# Designing a minibinder against a DUF995 domain-containing protein

The target is a DUF995 domain-containing protein from Burkholderiales.

Target sequence: MKKLIATGLLAGAAFGALAQTAAPAQNFPDGAVAPTAADIRGRLAGKIFTVKLADGGNWRWEYRDDGYFFFNSGGFKDSGKWRTEDGRLCHNGRKVGDSCNSVMEHSNTLHMKRDSGEIVKFEPQ

Starting binder sequence: MSLSLEERKAIALRIAREYYGYPADSGFADEILENGEASAEFYFEDEPEKLEYVLDVLRRELGQ

In silico complex, binder last:
């Protein structure tokens, strides 16, 4: 069965580094504020977001009120449970497993730091 | 007369293996039980005949 490519390669992309570049860590924008767990949940629950990557890729995230998420990178799909902590967004994907990322609010937009150090933005649909 | 939770989980595990193509995984079984329609619509959006069939299986076997 061919789970290996999707699991191994895209696990880093969804919740970490896909194209293992040692790029310098980016900083969150000046004036960014760390949201509480409740703030993050209130922003995401029941909504769909697009995330544009520096390499030109696009991610689609759907977050449901019942604690499930659905993730599509165009070539890879995963789903599972999501949860929030103060300043962190965590996913337990069926294919990817557990991953947590630092997040901050700036200009009414949630920003997330990938494991690669890239900062990405959740753009509402 | 009605299916127990354990019986519903066994059905969900079979659906995961047969239609989603992944080994038995209780997390996928829980997703099918708790969000089976949404999960099927998400994973099979580009395969409408398979989607319709899986939704029918979910309805008939799990009452969704």
């Amino acid at each position: 069965m061919k789970k290996l490519i999707a699991t191994g390669l895209l696990a880093g992309a969804a919740f970490g580094a896909l194209a293992q570049t040692a790029a310098p860590a980016q900083n969150f924008p000046d004036g960014a504020v760390a949201p509480t767990a409740a703030d993050i949940r209130g922003r995401l629950a029941g909504k769909i977001f697009t995330v544009k990557l520096a390499d030109g890729g696009n991610w689609r995230w759907e977050y449901r009120d019942d604690g499930y998420f659905f993730f599509n990178s165009g070539g890879f799909k995963d789903s599972g449970k999501w949860r929030t902590e103060d300043g962190r967004l965590c996913h337990n994907g069926r294919k990817v497993g557990d991953s947590c990322n630092s997040v901050m609010e700036h200009s009414n937009t949630l920003h997330m730091k990938r494991d690669s150090g890239e900062i990405v933005k959740f753009e509402p649909q | 007369m009605s299916l127990s939770l354990e019986e519903r989980k066994a059905i969900a595990l079979r659906i995961a293996r047969e239609y989603y193509g992944y080994p038995a995984d209780s997390g996928f079984a829980d997703e099918i039980l708790e969000n089976g329609e949404a999960s099927a619509e998400f994973y099979f959006e580009d395969e409408p005949e398979k989607l319709e069939y899986v939704l029918d299986v979910l309805r008939r076997e799990l009452g969704q």

Every structure and binding outcome described here is a computational prediction, not a measurement.

## The third helix and its neighbors

What happens with E45Y, which puts an aromatic ring in the loop after the binder's third helix? The result is a far poorer predicted binder, and the starting design remains the current lead. E45 forms a salt bridge with target K77, whereas the variant cannot be placed reliably on the target. Tyrosine is neutral and bulkier, so the lost charge pairing is a plausible cause.

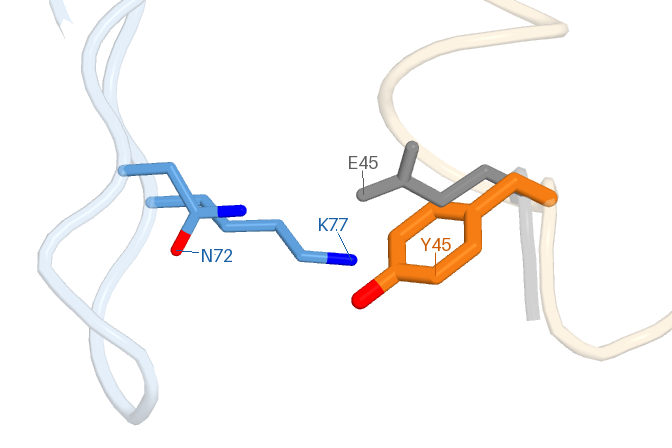
E45Y beside target N72 and K77, with the old side chain in gray, the new one in orange and target residues in blue. Here and below, any dashes link polar atoms that lie close in one sampled model; some don't hold up in repeat predictions, and the text doesn't count them.

Does the third helix miss a hydroxyl group when Y43F removes it? The replacement is computed to be about neutral and is not carried forward. Y43 rests against target K77, D78 and S79 and hydrogen bonds to the backbone and side chain of S79. F43 keeps the packing without those bonds, suggesting that the ring matters more than the hydroxyl. Elsewhere, binder Y22 loses its hydrogen bond to target K95 and settles against target R94.

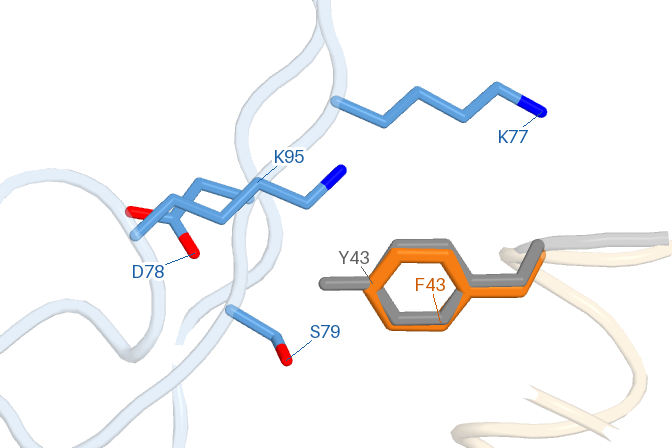
Y43F with target K77, D78, S79 and K95.

What if Y43G takes away the whole side chain? This is computed to be strongly unfavorable, so tyrosine stays. Glycine has nothing to lay across target K77, D78 and S79, and no dependable complex emerges. Beside the phenylalanine result, this points to the ring's packing, although glycine's flexibility may also loosen the helix.

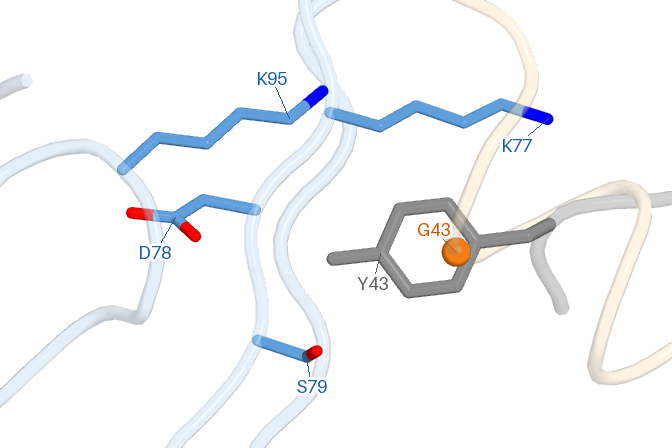
Y43G shown with target K77, D78, S79 and K95.

How does F42L, one position earlier in the same helix, compare? It gives a much poorer predicted binder and is set aside. F42 nestles among target F70, F71, N72 and K77, while its backbone hydrogen bonds to K77. With leucine, the binder's position becomes uncertain. Leucine is hydrophobic too, so the inference is that these target strands call for the broad, flat surface of a ring.

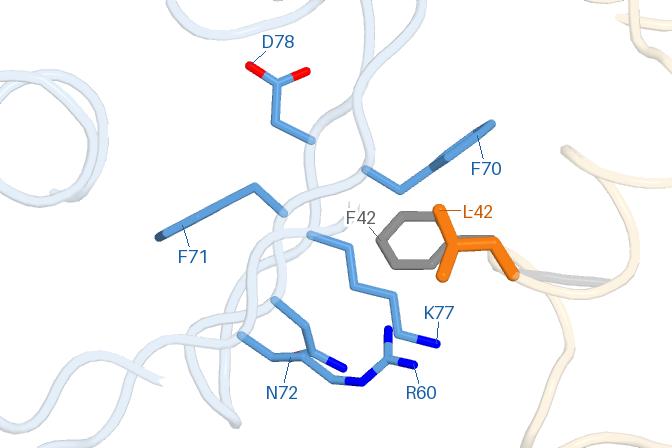
F42L overlaid on the earlier design's pose, near target F70, F71, N72 and K77.

What comes of pairing E31I in the second helix with Y43R in the third? Together they are computed to be highly unfavorable, and neither is kept. In the current lead, E31 lies against target Y68, hydrogen bonds to it through the backbone, and joins binder Y43 in bonding to target S79. The variant has no well-defined docking arrangement. Isoleucine's side chain cannot hydrogen bond, and arginine would bring positive charge near target K77, but this trial cannot separate the effects.

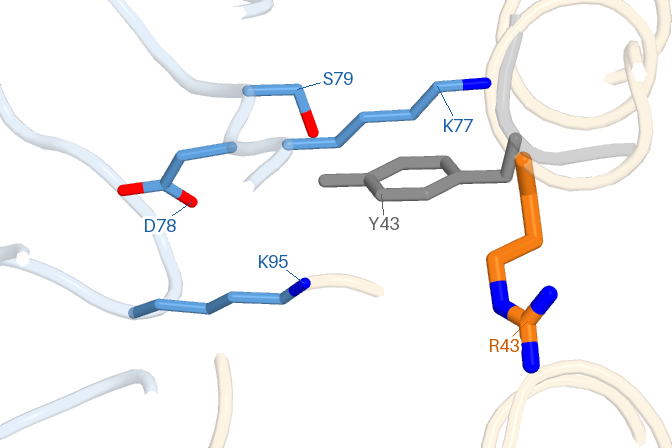
Y43R superimposed on the earlier design's pose, with target K77, D78, S79 and K95.

And if the second helix receives both F28W and E31K? The design becomes a far poorer predicted binder, leaving the current lead unchanged. F28 leans on target R94 and E31 engages target Y68 and S79, but the variant's placement is too uncertain to assign new contacts. Tryptophan may be too large for its spot, or lysine may fail to replace glutamate as a hydrogen bond acceptor.

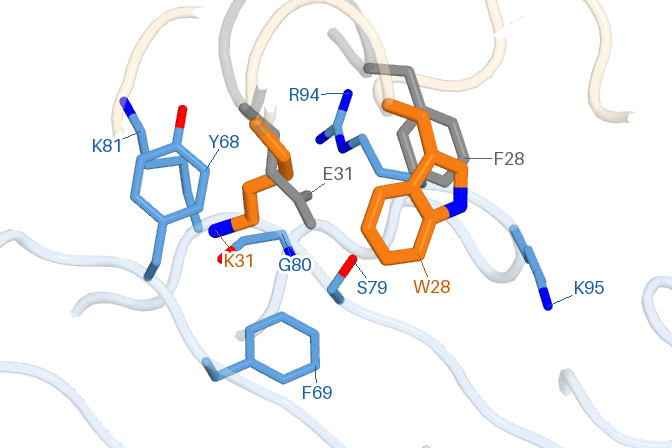
F28W and E31K laid onto the earlier design's pose, near target Y68, S79, R94 and K95.

## The connecting loops and position 42

What does Y22R do in the loop after the binder's first helix? It yields a better predicted binder, which becomes the current lead. Y22 touches target K95 and hydrogen bonds to it. R22 instead hydrogen bonds to the backbone of target R94, a natural role for a long, flexible donor. Yet it also brings a positive charge close to that of K95, so the contacts do not fully explain the gain.

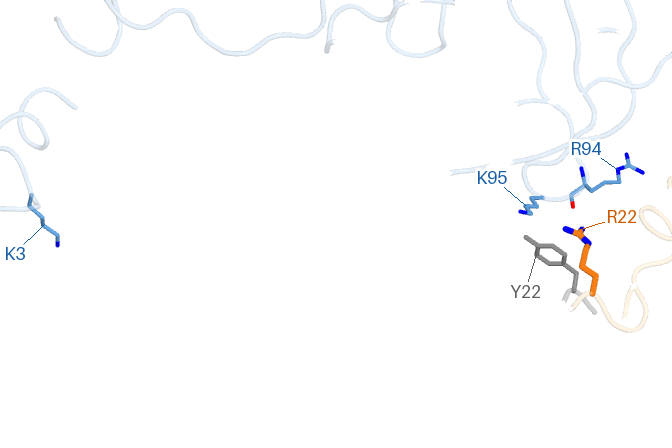
Y22R with target K3, R94 and K95.

With R22 in place, how does F42I fare? The replacement is computed to be very unfavorable and is dropped. The fit of F42 against target F70, F71, N72 and K77 gives way to an unresolved binding position. Like leucine, isoleucine is nonpolar but lacks a flat face, which strengthens the inference that shape and size matter here.

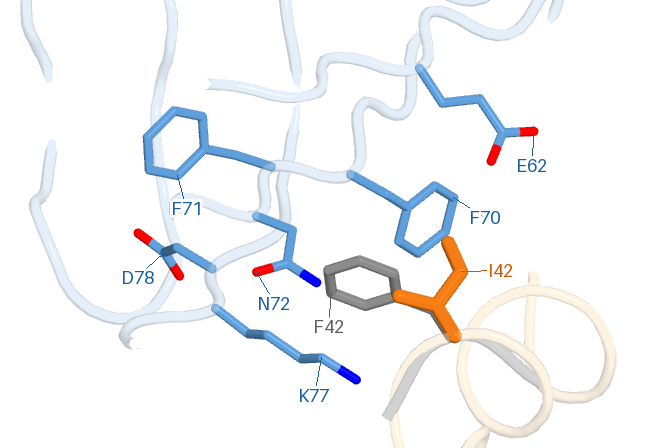
F42I placed on the earlier design's pose, alongside target F70, F71, N72 and K77.

What about F42D, which offers a negative charge near target K77? This makes a far poorer predicted binder, and F42 is retained. A salt bridge is conceivable on paper, but the prediction finds no trustworthy way to dock the variant. Short, charged aspartate probably cannot cover the surface around target F70 that phenylalanine occupies.

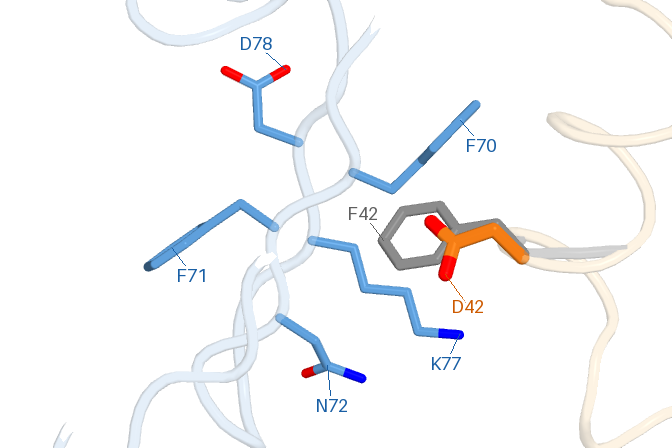
F42D overlaid on the earlier design's pose, with target F70, F71, N72, K77 and D78.

What follows when R22E reverses the charge in the first loop and N35H adds a ring just after the second helix? The pair is computed to be favorable, and both replacements enter the current lead. E22 gives up the bond to the backbone of target R94 and only grazes that residue, but the like-charge encounter with target K95 is gone. The backbones of binder G21 and P23 now hydrogen bond to R94, and P23 also presses against it.

H35 preserves the hydrogen bonds of N35 to target R64 and D66 and its contact with target Y68, while adding packing against D66. Binder E34, meanwhile, loses a salt bridge to target K81. The gain could come from a better seated loop, from histidine's larger polar surface, or from both.

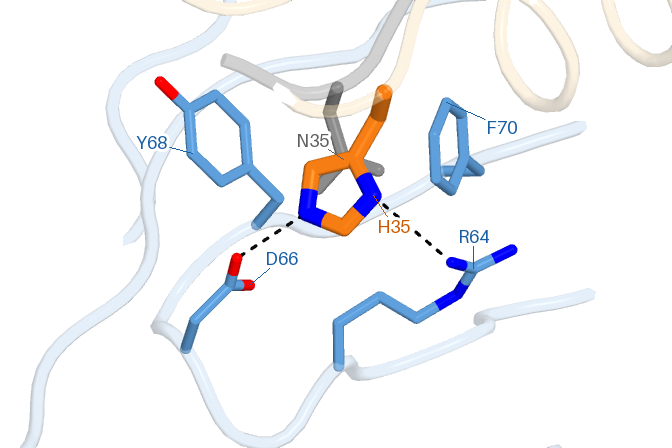
N35H among target R64, D66, Y68 and F70.

## The helix faces around target Y68 and S79

Suppose E31Y enlarges a side chain in the second helix while A38G removes one in the third: what then? The combination is a much poorer predicted binder and is discarded. In the current lead, E31 contacts target Y68 and bonds to target S79, while A38 just brushes target R64 and F70. The variant settles into no clear orientation. Tyrosine might crowd the interface, and glycine might weaken the helix, but neither is tested alone.

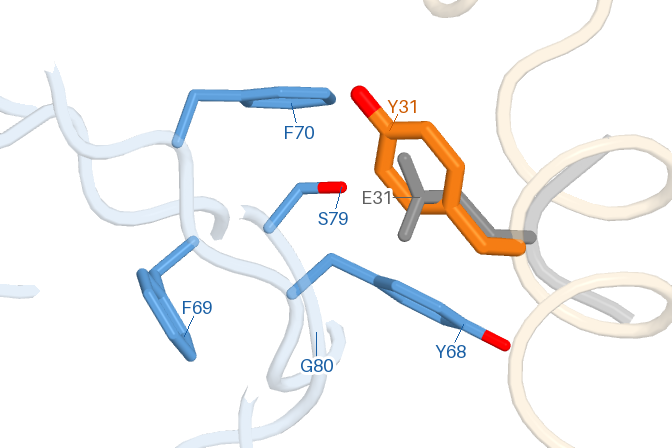
E31Y superimposed on the earlier design's pose, near target Y68, F70 and S79.

How does Y43Q do, with an amide that can donate and accept hydrogen bonds? It is computed to be strongly unfavorable, so Y43 remains. Tyrosine's packing on target K77 and S79 and its bonds to S79 disappear, and Q43 makes only a backbone hydrogen bond to K77. Binder E31 gains a hydrogen bond to target Y68, but binder G21 and P23 lose their hold on target R94. The ring may therefore help to position distant parts of the interface too.

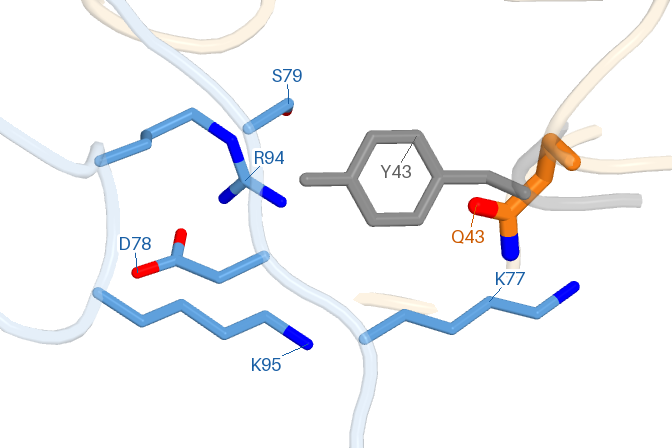
Y43Q with target K77, D78, S79, R94 and K95.

What is the effect of a shorter acid, E31D, together with an aliphatic side chain, Y43L? A far poorer predicted binder results, and the current lead stands. Both original residues hydrogen bond to target S79, whereas the variant has no convincing bound arrangement. Aspartate may fall short of S79, and leucine may not reproduce the ring's packing. Either could account for the decline.

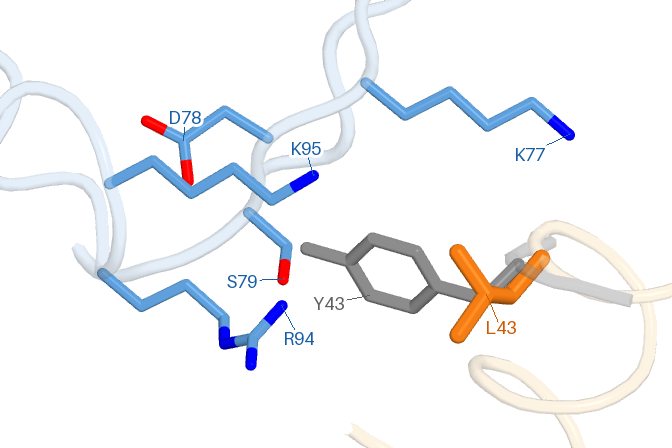
Y43L laid onto the earlier design's pose, beside target K77, D78 and S79.

And Y43E, which places an acid near target K77? This replacement is computed to be highly unfavorable and is not adopted. Where tyrosine lies across target K77 and S79, no reliable contacts can be assigned to glutamate. The missing ring is the likeliest reason, as with glycine and glutamine, and nearby target D78 may add repulsion.

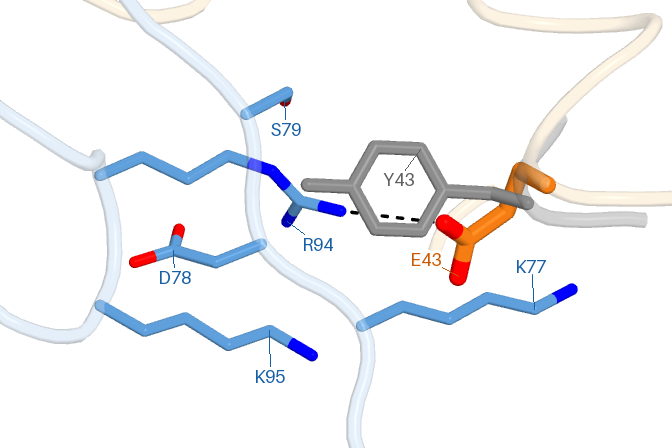
Y43E shown with target K77, D78, S79, R94 and K95.

What if E31N and E34M neutralize two acids on the second helix? The design is a much poorer predicted binder, so both glutamates stay. Each lies against target Y68, with E31 hydrogen bonding to target S79 and E34 to Y68. Methionine would remove the like-charge pairing of E34 with target D66, yet the variant cannot be docked with any certainty. Disrupted hydrogen bonds may outweigh that relief, though each replacement's share is unknown.

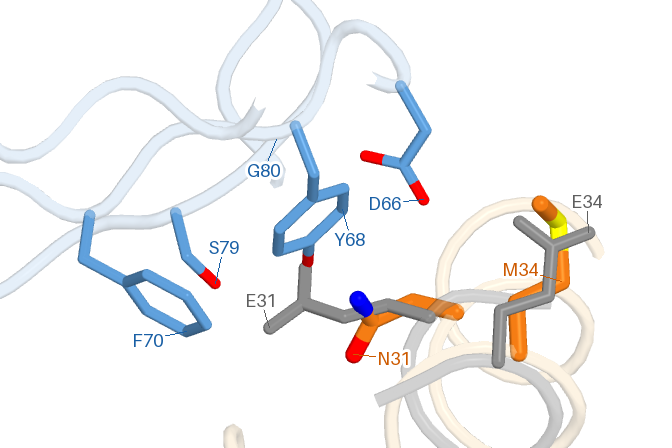
E31N and E34M near target D66, Y68, F70 and S79.

## The turn beside target R94

How do Y20W and G21Y fare, adding bulk where the first helix turns into a loop? They are computed to be very unfavorable and are left behind. Y20 makes glancing contact with target R94 and the G21 backbone hydrogen bonds to it, but neither W20 nor Y21 keeps a consistent contact with the target. Binder P23 also stops packing against target R94 and K95. A new salt bridge from binder E22 to target K95 and packing of binder H35 against target R64 do not compensate. Glycine may allow a turn that tyrosine resists, although tryptophan could also be responsible.

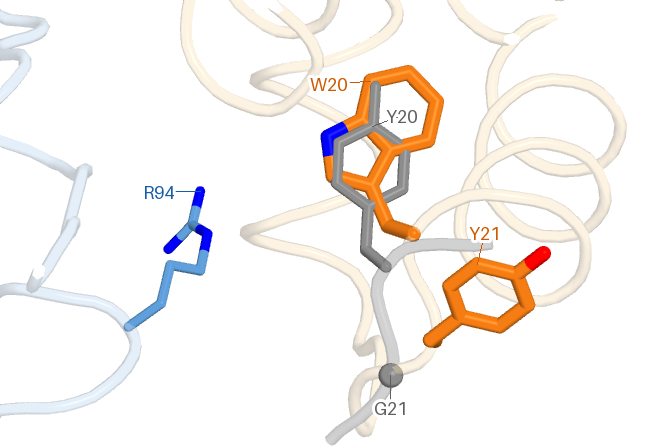
Y20W and G21Y with target R94.

## What this target wants from a binder

The best design overall differs from the start by Y22E, reached by way of R22, and N35H. It is a far better predicted binder than the starting design, and its interface is modelled with confidence.

Final binder sequence: MSLSLEERKAIALRIAREYYGEPADSGFADEILEHGEASAEFYFEDEPEKLEYVLDVLRRELGQ

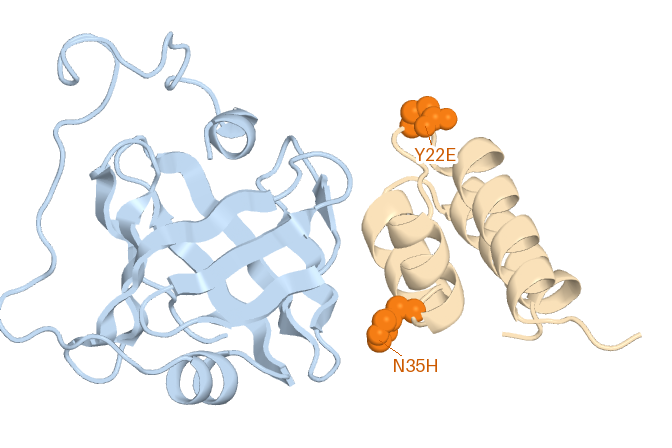
The whole final complex, with the target in pale blue, the binder in pale orange and the side chains that differ from the start as orange spheres.

The predictions favor aromatic rings at binder positions 42 and 43. F42 covers target F70, F71, N72 and K77, and leucine, isoleucine and aspartate are all poor substitutes. Position 43 lies over target K77 and S79 and accepts tyrosine or, at least in the starting design, phenylalanine. Glycine, glutamine and glutamate are strongly disfavored there.

Around these rings, the predictions favor polar partners: binder E45 for the charge of target K77, H35 for target R64 and D66, and E31 and E34 for target Y68 and S79. Binder F28 and A38 also seem worth keeping. Among these positions only 45 is changed on its own, so the other preferences are less certain.

Beside target R94 and K95, the favored binder loop is G21, E22 and P23, which holds R94 through backbone hydrogen bonds and proline packing. Position 22 appears to tolerate varied side chains, whereas adding bulk at positions 20 and 21 together is predicted to weaken binding greatly.